Minibinder design against a Xanthomonadaceae integrase DNA-binding domain-containing protein

Target sequence: MLTDTKLRSLKPRASVYRMADCTGLAIEVRPTGSKQWRCRYRFAGKANMAALGEYPSMSLQQARAERDRLRALLKGG

Starting binder: GEELEDAREDIEDTFEFLVEQILKQPLSEKEMEELFENQVESAYEIVKNFSKKKGKRIAKKILKKAAKNKIKRKLQRLFIKRILKKMQ

A model of the two together, with the target as the first chain:
């Protein structure tokens, strides 16, 4: 699982990479230094990744809440 | 149970991202090694607080449904091996 300390420590690298939180949420770190929240979802039998927003304007807590909201909507509610 | 299934899916997402980047464009040997290690680190963070027994169980489930492409399967096995080595 991610922490705010870990998120702040993530440095841009030569290629884009992702660090997982849990339950489908991950932070994508781009070479520019941009940190973007990604979340796995399934729709019509296909797995996809949604962009939820950018860190730090969208906090870890907010990203987790948005992941939970998306999962509830798609699970059948 | 469900905790292990969520971790398995997250590790699979982490691996699929690696494959996606490799297929997107040619990478130098250095870029490939860096990306591979970044994704191994990410997957290890998912399981680092699990017992070795749980980590091995997740690894077995991933490898049981191994990729059909031979090259992708070899990469998947190497990826899982590196995660398990970090857990030791």
């Amino acid at each position: 699982m991610l922490t705010d300390t870990k998120l702040r420590s993530l440095k841009p690298r030569a290629s884009v990479y992702r660090m997982a939180d849990c339950t489908g949420l991950a932070i994508e770190v781009r070479p520019t230094g941009s940190k973007q929240w990604r979340c796995r979802y399934r729709f019509a039998g296909k797995a996809n990744m949604a962009a939820l927003g950018e860190y730090p304007s969208m906090s870890l807590q907010q990203a987790r809440a948005e992941r939970d909201r998306l999962r509830a909507l798609l699970k059948g509610g | 149970g469900e905790e292990l299934e969520d971790a398995r899916e997250d590790i699979e997402d982490t691996f699929e991202f690696l494959v996606e980047q490799i297929l997107k464009q040619p990478l130098s040997e250095k870029e490939m090694e860096e990306l591979f290690e970044n994704q191994v680190e990410s997957a290890y963070e998912i399981v680092k607080n699990f017992s070795k027994k749980k980590g091995k169980r997740i690894a077995k489930k991933i490898l049981k449904k191994a990729a059909k492409n031979k090259i992708k399967r070899k990469l998947q096995r190497l990826f899982i091996k590196r995660i398990l080595k970090k857990m030791q």

All structures and binding effects here are model predictions, and experiments might show something different.

Round 1. Q21L/E31K is predicted to leave affinity essentially unchanged. Binder L21, in helix 1, lies against target V16 as the glutamine did. In helix 2, K31 hydrogen-bonds to target S15, which the glutamate only grazed. Binder E45 takes over the contact with target M19 from E41, which also loses its salt bridge to target K6. Gains and losses may cancel, and the starting design remains the baseline.

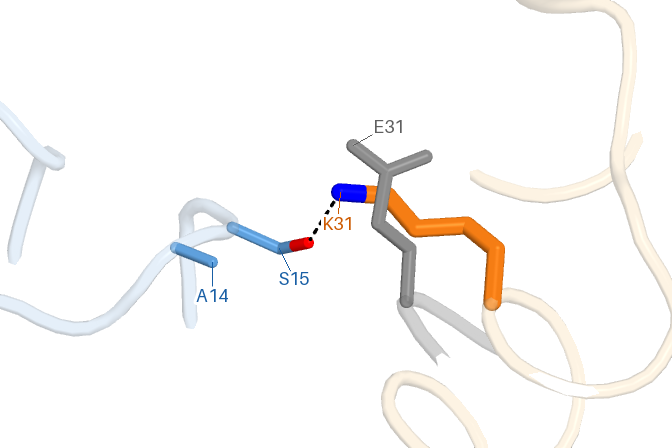
E31K beside target A14 and S15, with the old side chain gray, the new one orange and target residues blue. Only one of the repeated predictions is pictured each time, with dashes for its possible hydrogen bonds; the text counts only contacts that most of the models share.

Round 2. D10E/D13F has a strongly negative predicted effect. In the baseline, both helix 1 aspartates form salt bridges with target R40, while D10 also contacts target C22 and hydrogen-bonds to the backbone of T23 and G24. The variant has no reliably modelled binding mode. Lengthening one acid and removing the other plausibly disrupts this network, though their shares cannot be separated. Both are dropped.

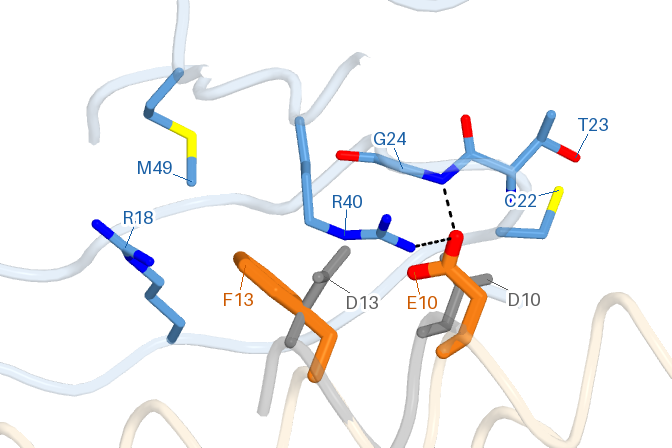
D10E/D13F with target R18, C22, T23, G24, R40 and M49.

Round 3. T14D is expected to enhance affinity. The helix 1 threonine only brushes target A20, and the aspartate sits at the edge of contact with both A20 and R18. No salt bridge appears, but a negative charge near that arginine may offer longer-range attraction. This variant becomes the baseline.

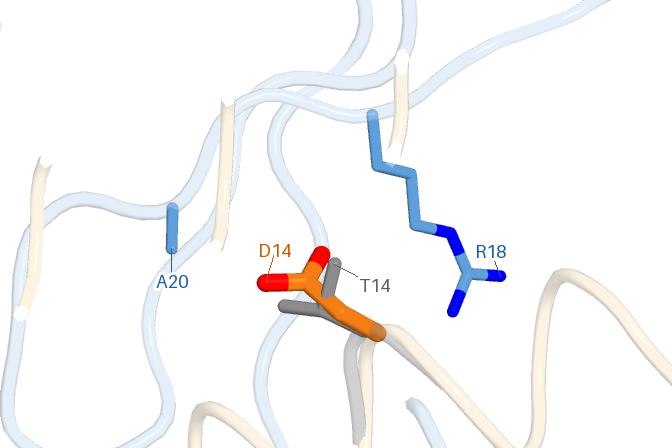
T14D near target R18 and A20.

Round 4. For Q21R, the predicted effect is neutral. The arginine keeps only a marginal contact with target V16, where the glutamine rested. Binder E34 and L35 gain contacts with target R13 and Y17, respectively, while binder E41 loses a salt bridge to R13. Position 21 appears permissive, and the baseline keeps Q21.

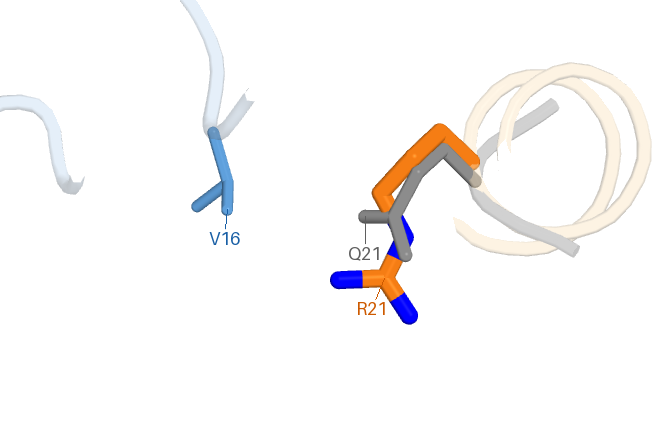
Q21R next to target V16.

Round 5. R8L is predicted neither to stabilize nor to destabilize the complex appreciably. Although this helix 1 position adjoins the interface residue E9, neither arginine nor leucine here engages the target consistently, which probably explains the indifference. R8 stays.

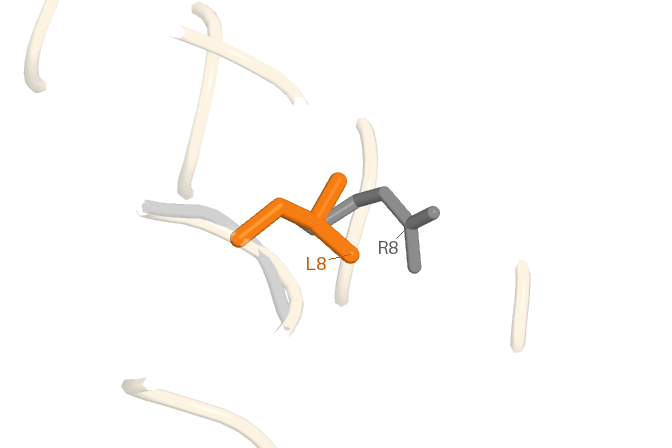
R8L, with no target residue near enough to draw.

Round 6. D10F is expected to reduce affinity sharply. Phenylalanine cannot reproduce the aspartate's salt bridge to target R40 or its hydrogen bonds to the T23 and G24 backbone, and the variant cannot be placed on the target with confidence. Together with round 2, this suggests that the target loop suits a short carboxylate. D10 is retained.

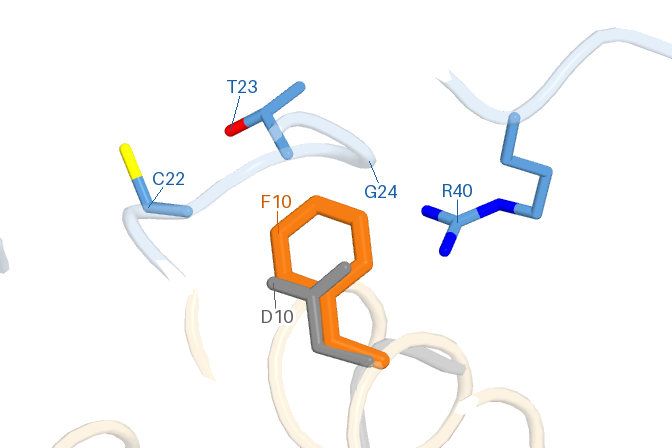
D10F laid onto the earlier design's pose, with target C22, T23, G24 and R40.

Round 7. N38I/A66P is predicted to stabilize the complex. In helix 2, I38 gives up the asparagine's hydrogen bond to target R13 but still nestles against R13 and Y17, whose aliphatic stem and aromatic ring may suit a nonpolar partner. Binder loop position 66 stays clear of the target as either residue. Binder E34 replaces E41 as the salt-bridge partner of R13, binder D6 pairs with target R71, and binder E31 meets target A14. Neither mutation can be credited alone, and both enter the baseline.

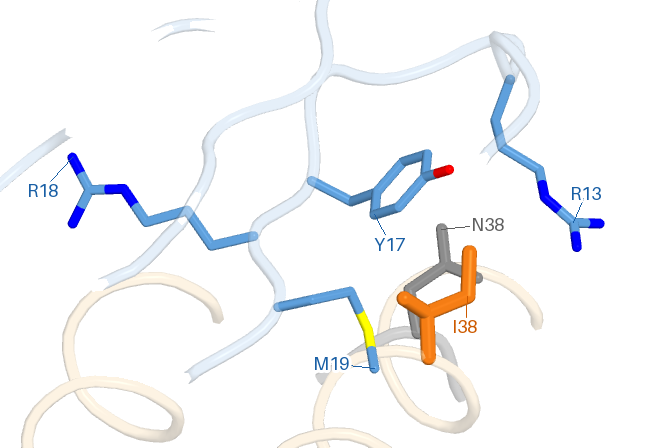
N38I among target R13, Y17, R18 and M19.

Round 8. The predicted effect of E41F is strongly negative. This helix 2 glutamate only skims target M19 in the baseline, yet with phenylalanine no dependable binding mode emerges. That faint contact does not explain the result, though losing an acid near a basic target surface might contribute. The baseline keeps E41.

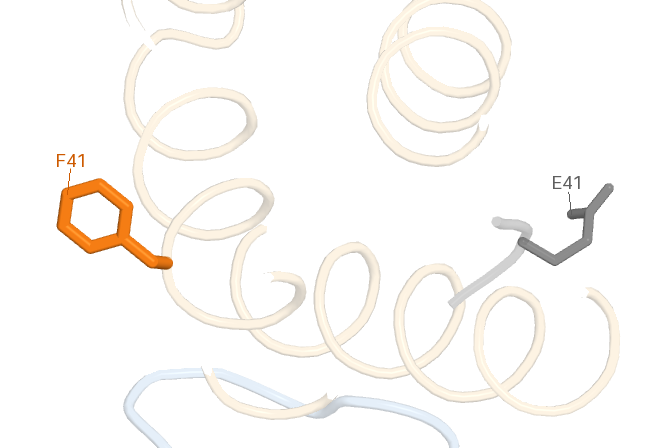
E41F laid onto the earlier design's pose, with no target residue within drawing range.

Round 9. P66L is expected to reduce affinity. Neither residue makes a lasting contact with the target, so the interface offers no explanation. Proline may help by restricting the binder's loop, although this comparison with leucine does not establish what it added over alanine in round 7. P66 stays.

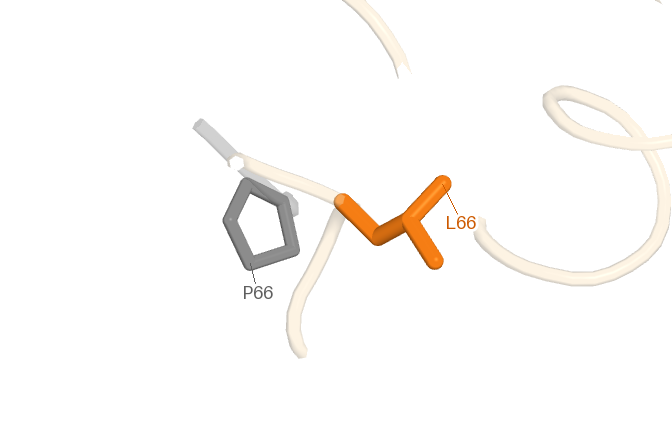
P66L, with no target residue close enough to show.

Round 10. With E9D, little change in affinity is expected. The shorter acid in helix 1 loses the salt bridge to target R40, but still lies against that residue, keeps a backbone hydrogen bond with it and pairs with target R42. The remaining interactions appear sufficient. The baseline continues with E9.

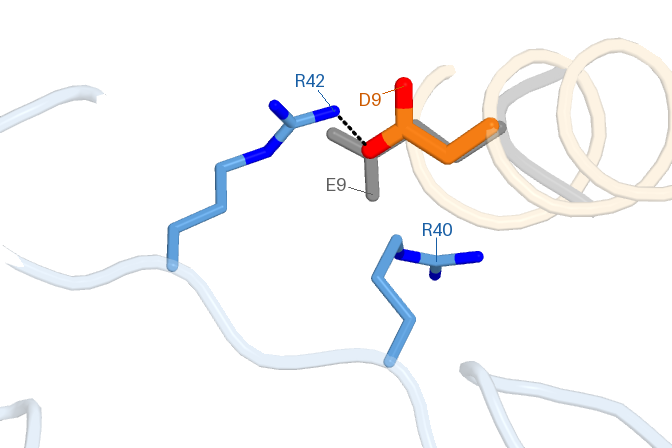
E9D beside target R40 and R42.

Round 11. F17T/E31W is predicted to destabilize the complex severely. In the baseline, binder F17 in helix 1 spreads across target V16, Y17 and R18, and binder E31 rests on target A14. The variant's placement is too uncertain to assign new contacts. Threonine would cover much less of that strand, making it a likely cause, but the bulky tryptophan could also be responsible. Neither is kept.

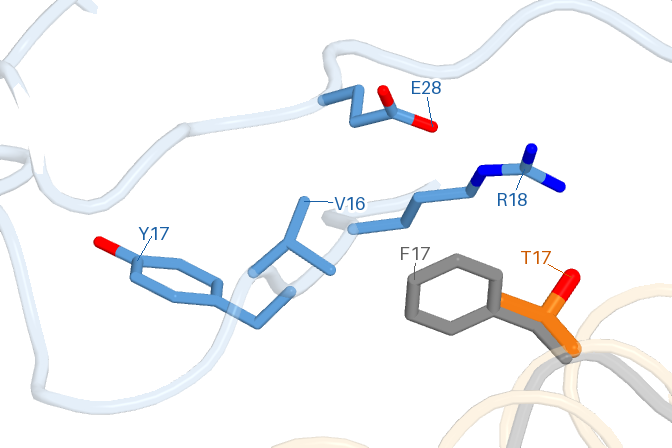
F17T laid onto the earlier design's pose, with target V16, Y17, R18 and E28.

Round 12. E9W carries a large negative predicted effect. The tryptophan lies against target R40 and R42, but both salt bridges and the backbone hydrogen bond disappear, as does the contact between binder D6 and target T23. Since aspartate is tolerated here, negative charge seems to matter more than exact length, and the ring's bulk may add to the cost. E9 is retained.

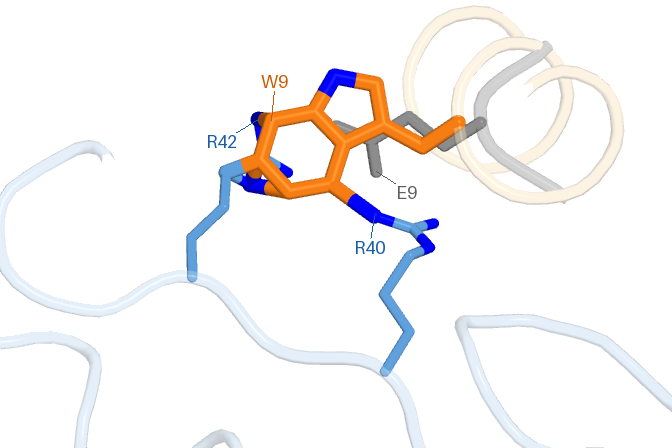
E9W with target R40 and R42.

Round 13. E31D leaves the predicted stability of the complex about the same. Aspartate touches target A14 just as glutamate does, so the extra methylene seems unnecessary. The neutral result for the lysine-containing pair in round 1 also suggests that charge matters little here. The baseline is unchanged.

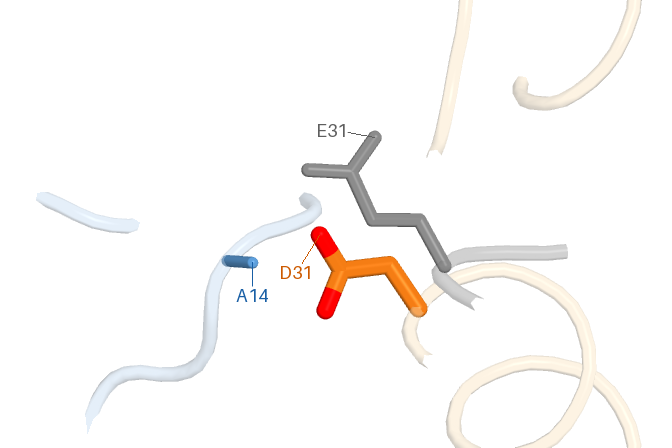
E31D next to target A14.

Round 14. For E34A, a steep reduction in affinity is expected. Alanine removes the helix 2 carboxylate that pairs with target R13, and the variant has no convincing modelled position on the target. That salt bridge may anchor this end of the interface, especially now that I38 cannot hydrogen-bond to R13. E34 stays.

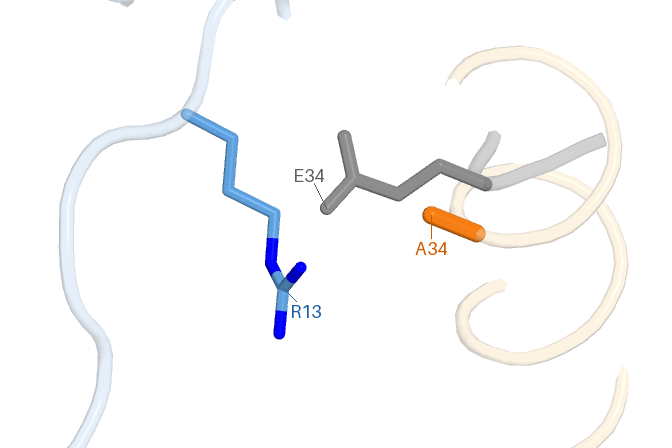
E34A beside target R13.

Round 15. L35F is predicted to be strongly destabilizing to the complex. Both side chains contact target Y17 from helix 2, but other contacts rearrange. Binder D6 and S42 gain backbone hydrogen bonds with target R40 and R18, respectively, and binder E9 leans against target R42. Meanwhile, D6 leaves target T23, and binder E34 loses its salt bridge to target R13. The larger ring may shift the binder enough to break that pair, consistent with round 14. L35 is kept.

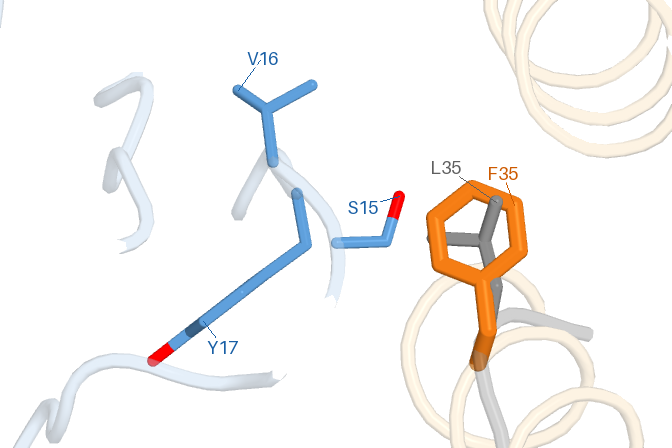
L35F near target S15, V16 and Y17.

Round 16. L27F is expected to reduce affinity substantially. From the loop between binder helices 1 and 2, phenylalanine makes fuller contact with target S15 than leucine does, while binder E31 loses touch with target A14. These small changes do not account for so large an effect, though the ring might distort the loop. The mutation is discarded.

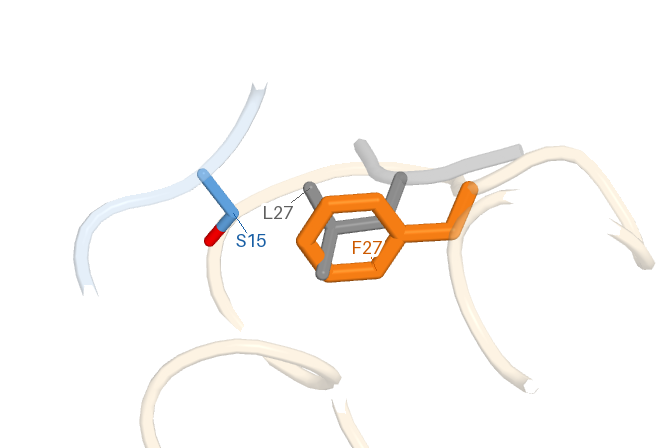
L27F beside target S15.

Round 17. The predicted effect of N49M is positive. The helix 2 asparagine has no persistent partner on the target, whereas methionine reaches target M1. Its long, flexible, nonpolar side chain probably extends the interface with a hydrophobic contact. This variant becomes the baseline.

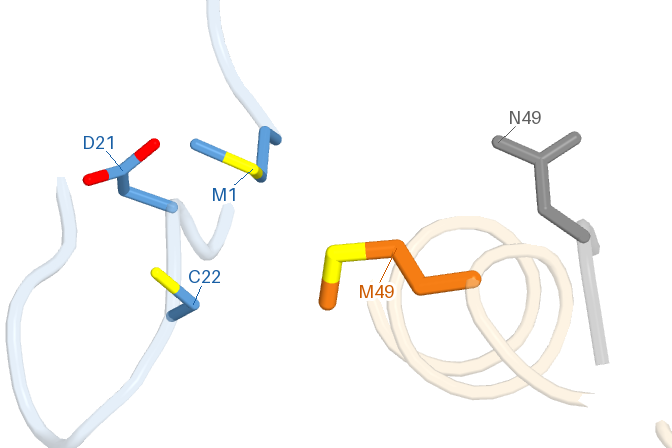
Binder N49M with target M1, D21 and C22.

The best design overall is T14D/N38I/A66P/N49M. It has a confidently modelled interface and is expected to bind much more strongly than the starting binder.

Final binder: GEELEDAREDIEDDFEFLVEQILKQPLSEKEMEELFEIQVESAYEIVKMFSKKKGKRIAKKILKKPAKNKIKRKLQRLFIKRILKKMQ

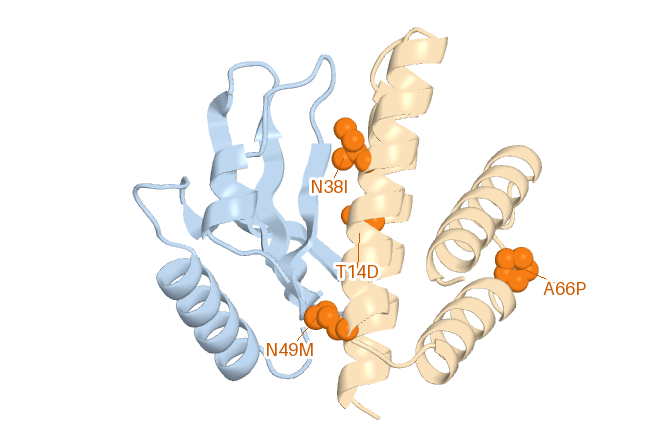
The whole final complex, with the target pale blue, the binder pale orange and side chains that differ from the start as orange spheres.

Against this target, the predictions favor acidic side chains facing its arginines. On binder helix 1, D10 pairs with target R40 and hydrogen-bonds to the T23 and G24 backbone, while position 9 accepts glutamate or aspartate beside target R40 and R42. Aspartate also improves on threonine at binder position 14, near target R18. On helix 2, E34 supplies the salt bridge to target R13. Binder D13 pairs with target R40, and binder E2 and D6 with target R71, though none of these is tested alone.

Along the target's V16 to A20 strand, the favored design presents nonpolar side chains: binder F17 across target V16 to R18, L35 and I38 against target Y17, and I46 against target A20. Binder Q39 and S42 hydrogen-bond to that strand's backbone, and binder M49 extends the nonpolar surface to target M1. Away from the interface, proline is preferred to leucine at binder position 66, while positions 8, 21 and 31 tolerate some variation.

The predictions disfavor removing the acids at binder positions 9, 10, 34 and 41, and enlarging L27 or L35 to phenylalanine. Every variant that introduces an aromatic ring fares far worse, even where the ring makes contact with the target.